# Side-chain substitutions in a minibinder against cytochrome c-550 PedF

The binder covers a surface of cytochrome c-550 PedF, from Pseudomonadota, that falls into three parts. One is the largely hydrophobic N-terminal helix. Another surrounds a helix bearing an asparagine, an arginine and a cysteine. The third consists of short strands rich in arginine and an adjoining loop of prolines and other nonpolar residues.

Target sequence: MKIARPLIAALALALAGSAFAHGDMAPQAVDTHTLPQLGDKPLDDNPYSPTGSKASANGEAVRIGSSAYNANCARCHGLEAKSGGIAPDLRKLNADCGDAKKPDKACMAEMDQYFLATVMQGRTRDGRVYMPPFKEIFTQEAIWAIRSYVDTKKPD

Starting binder, 85 residues: SEERRRKILQLGEELENLHAVRASPLAQDPDVRELLDIAEREIREDLKRYLGPDDPFIDELIDILVFLPPPMFEYMVRANYPDVL

All structures here are computed, and each outcome reflects a predicted assessment of the interface rather than a measured affinity. Every variant is made from, and compared with, the best design so far, called the reference.

## Binder helices 3 and 4

With P71→Y, the binder is predicted to grip the target better. At the beginning of binder helix 4, P71 rests only against target P27. The tyrosine keeps that contact, extends to target A26, F134 and I137, and hydrogen-bonds to target N72. Nearby, binder P69 moves from target P27 to N72, while binder L61 takes over from F57 against target R128.

Tyrosine probably suits this site because its ring covers nonpolar surface that proline cannot reach, while it can also satisfy a polar neighbor. This variant becomes the reference.

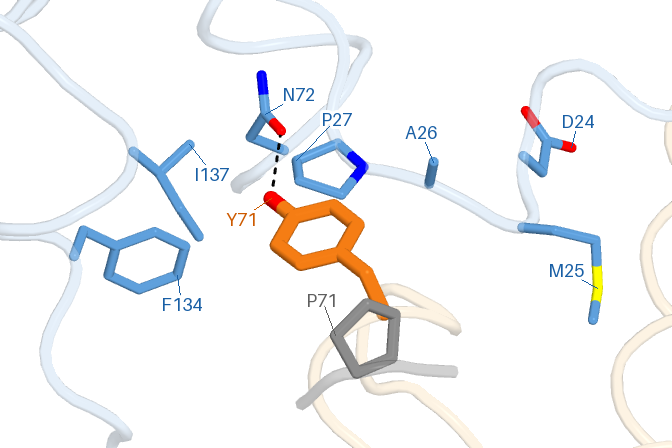
P71→Y beside target A26, P27, N72, F134 and I137, with the old side chain in gray, the new one in orange and target residues in blue. Throughout, dashed lines are the polar contacts of just the one model drawn; some don't hold up in repeat predictions, and the text doesn't count them.

Due to E16→T and F57→E together, the modelled interaction is reinforced. In binder helix 1, T16 lies against target M25 just as the glutamate does. In helix 3, F57 only grazes target R128 and Y130, whereas E57 hydrogen-bonds to Y130. Binder H19 loses its hydrogen bond to target R75.

An acidic side chain plausibly fits better than a loosely held ring beside target R125 and R128, but the paired substitutions cannot be credited separately. Both pass into the reference.

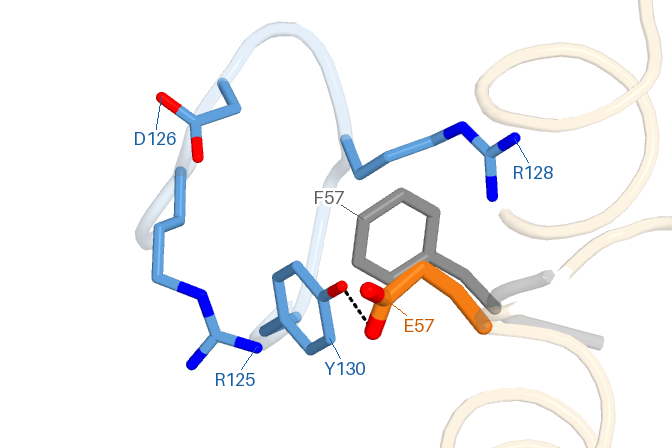
F57→E with target R125, D126, R128 and Y130.

Y71→A, in the binding region of helix 4, is predicted to disfavor binding. Alanine has no stable contact with the target, so the hydrogen bond to target N72 disappears along with the packing against A26, P27, F134 and I137. Binder P69 slips back from target N72 to P27.

This single substitution suggests that the advantage of Y71 comes from the tyrosine itself, beyond the mere removal of proline. The reference keeps Y71.

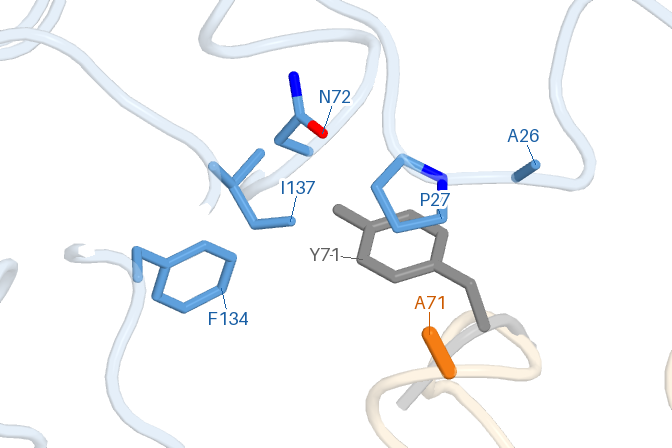
Y71→A with target A26, P27, N72, F134 and I137.

## Around target R75 and the N-terminal helix

Per the model, H19→R with A20→R probably impairs recognition of the target. In binder helix 1, H19 leans on target R75, whereas R19 only brushes it and D24. Binder A20 is marginally in touch with target L15, and R20 settles against target A21. Binder E57 gains a salt bridge to target R125, and I43 a contact with target R5. However, the backbone hydrogen bond from binder F67 to target R75 goes, as do the links from binder P69 and Y71 to target N72.

Added bulk and positive charge near R75 may unsettle this region, though either arginine could be responsible. Neither is kept.

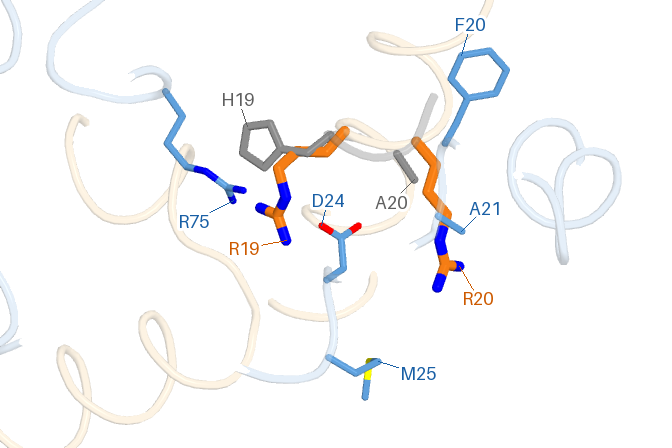
H19→R and A20→R with target F20, A21, D24, M25 and R75.

If the binder undergoes F67→Q and A79→Q, its complex is expected to form about as readily. In helix 3, Q67 preserves the backbone hydrogen bond and packing that F67 has with target R75, and exchanges target I86 for C76. In helix 4, Q79 meets target V129 as the alanine does. Binder E57 picks up a salt bridge to target R125, while Y71 loses target F134.

Position 67 appears not to need a ring, consistent with a hydrogen bond made through the main chain. The reference is unchanged.

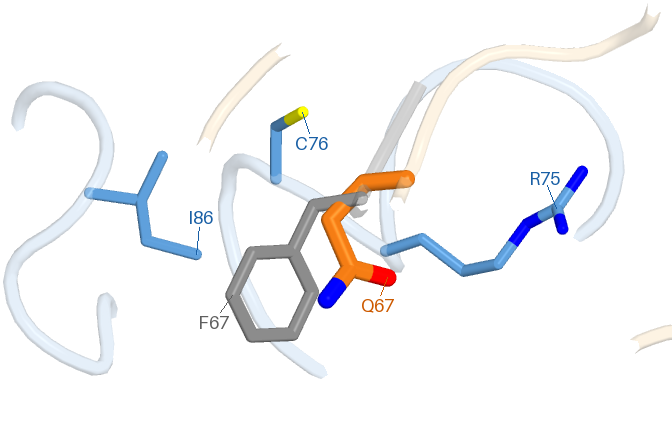
F67→Q with target R75, C76 and I86.

L18→G with L35→M seems to diminish predicted affinity sharply. In the reference, L18 of binder helix 1 scarcely reaches target I8, and L35 of helix 2 sits against target A4 and L7. The variant cannot be placed reliably on the target, so its contacts are unknown.

Glycine destabilizes helices and leaves a gap where leucine stood, so damage to the binder's own fold is one possible cause. A contribution from methionine cannot be excluded. Both substitutions are dropped.

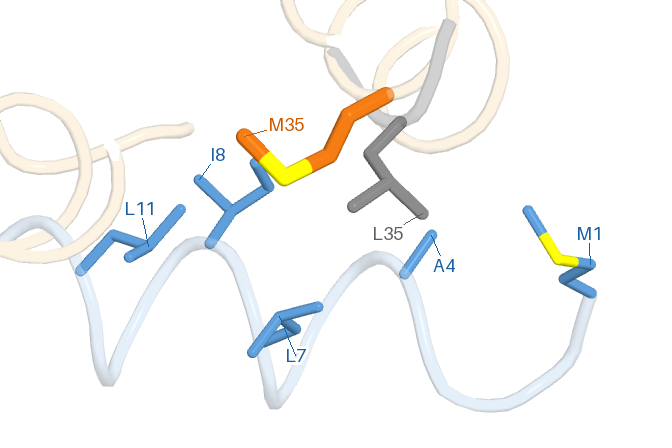
L35→M with target M1, A4, L7, I8 and L11, the variant laid onto the earlier design's pose.

With L61→M and F67→K, both in helix 3, the binder's computed grip on the target improves. L61 touches target R128 and Y130, and M61 retains only Y130. K67 reproduces the contacts of phenylalanine: the backbone hydrogen bond to target R75 and packing against R75 and I86.

The long aliphatic stem of lysine can plausibly stand in for the ring while its charge faces solvent. Still, the contacts do not explain the gain, and neither substitution is isolated. This variant becomes the reference.

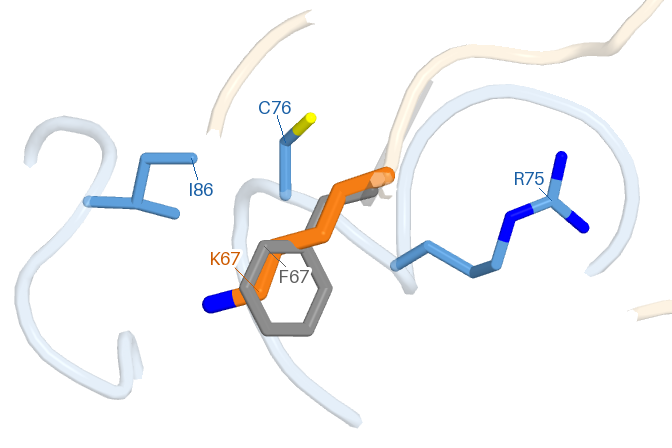
F67→K with target R75, C76 and I86.

After L35→I, the predicted interaction is essentially undisturbed. Isoleucine keeps the leucine's contacts with target A4 and L7 and adds M1 and I8, while binder N17 gains target A9. Either branched hydrophobic residue appears to suit this face of the N-terminal helix, and the longer reach across it brings no clear benefit. L35 stays.

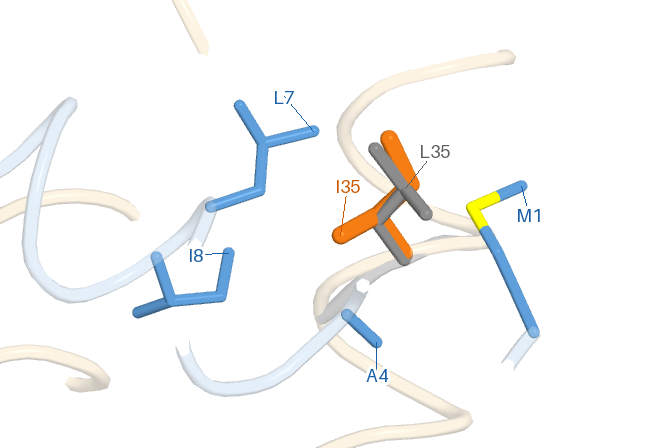
L35→I with target M1, A4, L7 and I8.

E57→F and K67→F, which restore the starting residues in helix 3, disfavor binding in the prediction. F57 lies against target R128 but gives up the hydrogen bond that E57 makes to target Y130. F67 retains the backbone bond to target R75 and the contact with I86, but loses the lysine's packing along R75.

Because T16 and M61 are still present, the result supports a benefit from E57, K67 or both, without separating them. The reference keeps both.

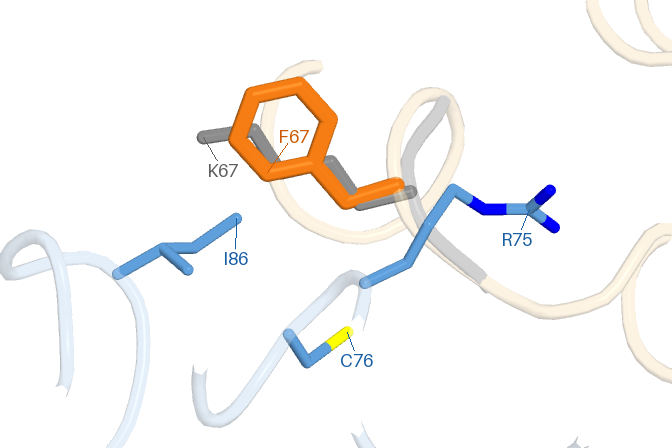
K67→F with target R75, C76 and I86.

## Binder helix 1 and the neighboring rim

Per the model, A20→S probably leaves recognition intact. Alanine only skims target L15, and serine is just as loosely associated with target L15, F20, G23 and D24. The added hydroxyl finds no hydrogen-bond partner on the target, which fits a peripheral position that accepts either small residue. A20 is retained.

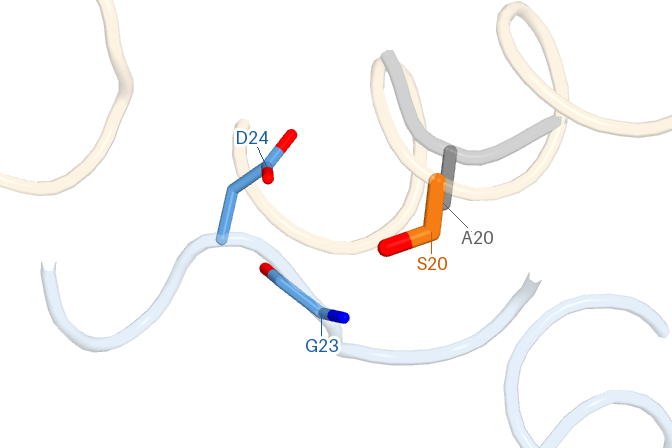
A20→S with target G23 and D24.

If the binder takes on E14→H and D63→L, the complex is predicted to form about as readily as before. In helix 1, the salt bridge from E14 to target R5 gives way to a contact between H14 and target L13. In helix 3, D63 rests against target I86, which L63 hardly reaches despite being hydrophobic.

The pose shifts: binder I38 gains target R5, N17 loses target A12, and V21 loses target L11 and A12. The altered arrangement may compensate for the missing salt bridge. Neither substitution is carried forward.

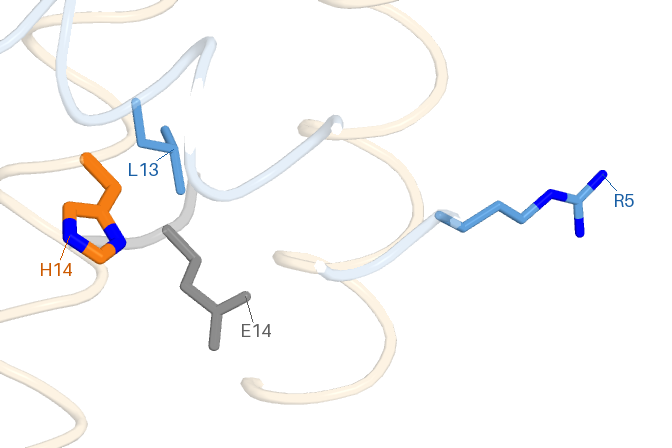
E14→H with target R5 and L13.

H19→S with E42→D seems to leave modelled affinity about where it was. Serine replaces the histidine's packing against target R75 with a hydrogen bond. In helix 2, the shorter D42 only grazes target M1 and R5, where E42 lies firmly against R5. Binder L68 loses its backbone hydrogen bond to target R75, and Y71 loses target F134.

The new bond may offset these losses, and position 19 evidently tolerates a small polar residue in this pairing. The reference stands.

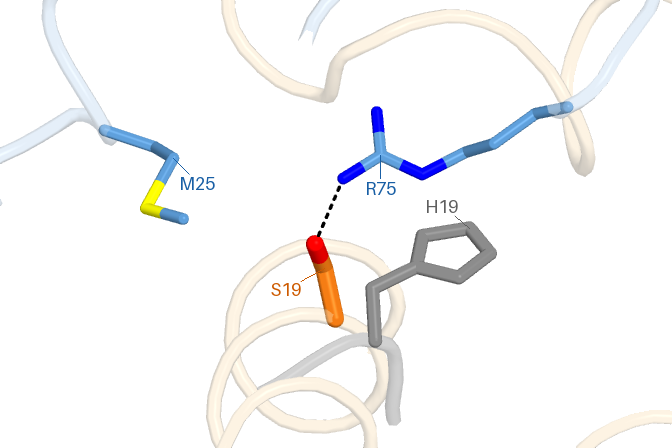
H19→S with target M25 and R75.

With V21→R, the binder is expected to hold the target about equally well. Valine, in binder helix 1, nestles against target L11 and A12, whereas arginine meets target A16 in a shifted pose. Binder E14 loses its salt bridge to target R5, N17 loses target A12, and S24 loses target L15.

The contacts alone do not explain why these losses cost so little. Perhaps the target's N-terminal helix can sit against the binder in more than one way. V21 stays.

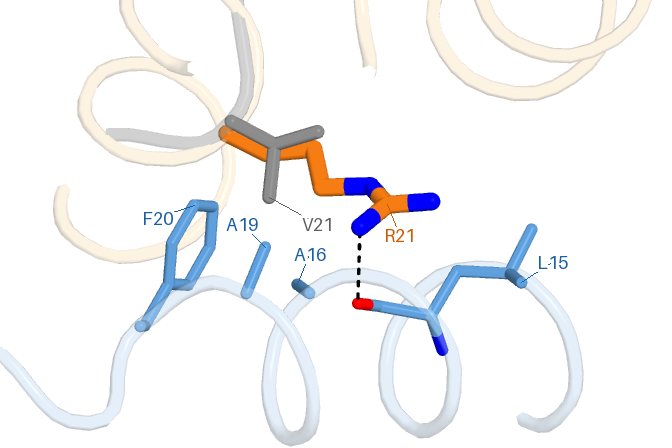
V21→R with target L15, A16, A19 and F20, the old binder laid onto the new pose.

## The turn between binder helices 3 and 4

Under E42→T and P70→T, the computed interaction is largely undisturbed. In helix 2, T42 makes no lasting target contact, giving up the glutamate's packing against target R5. At the start of helix 4, proline and threonine alike only brush target D24 and R75. Binder N17 moves from target A12 to A16, V21 loses target L11, and S24 loses target L15.

Together with the D42 variant, this suggests that the E42 contact is dispensable. The reference does not change.

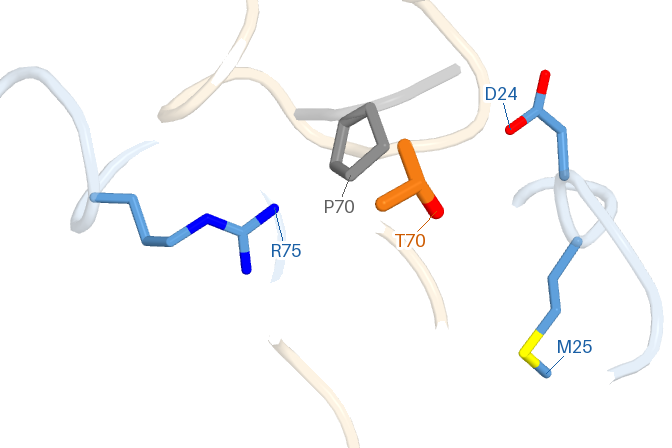
P70→T with target D24, M25 and R75.

L68→F, in the loop between helices 3 and 4, is predicted to disfavor binding strongly. Leucine sits against target P132 while a backbone hydrogen bond ties it to target R75. Phenylalanine keeps P132 and reaches target C76, as does binder K67, but that backbone bond is lost. Binder H19 also leaves target R75, and both P69 and Y71 lose their links to target N72.

The ring is probably too bulky here and displaces the loop. The same backbone bond is lost without penalty in the S19/D42 variant, so the wider disruption is the likelier cause. L68 stays.

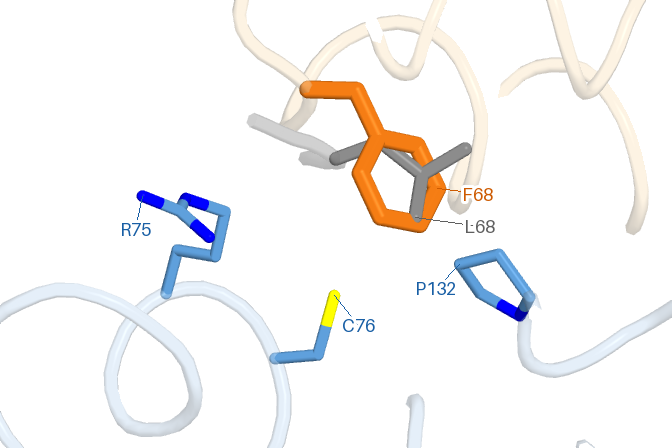
L68→F with target R75, C76 and P132.

## What the predictions favor against PedF

The best design overall carries E16→T, F57→E, L61→M, F67→K and P71→Y. It is predicted to bind far better than the starting binder, with a confidently modelled interface.

Final binder sequence: SEERRRKILQLGEELTNLHAVRASPLAQDPDVRELLDIAEREIREDLKRYLGPDDPEIDEMIDILVKLPPYMFEYMVRANYPDVL

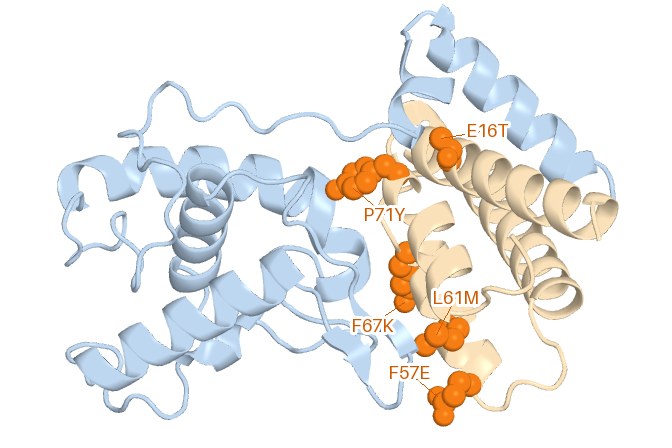
The whole final complex, with the target in pale blue, the binder in pale orange and the side chains that differ from the start as orange spheres.

The clearest preferences lie at binder positions 68 and 71. The predictions favor tyrosine at 71, covering target A26, P27, F134 and I137 and hydrogen-bonding to N72. They favor leucine at 68, against target P132, in a loop whose backbone engages target R75.

In helix 3, the favored combination is acidic E57 and hydrophobic M61 at target Y130, with long, flexible K67 along target R75 and I86, although the evidence comes only from paired substitutions. Binder D55 and E60 form salt bridges to target R128 and R125, and M72, Y75 and M76 surround target P132, but these positions are untested.

The target's N-terminal helix appears more permissive. It accepts leucine or isoleucine at binder position 35, and changes at 14, 21 and 42 make little predicted difference.

The predictions argue against alanine or proline at 71, phenylalanine at 68, phenylalanines at both 57 and 67, arginines at both 19 and 20, and glycine at 18 combined with methionine at 35. Above all, they favor keeping the binder's loop and Y71 seated against target N72 and R75.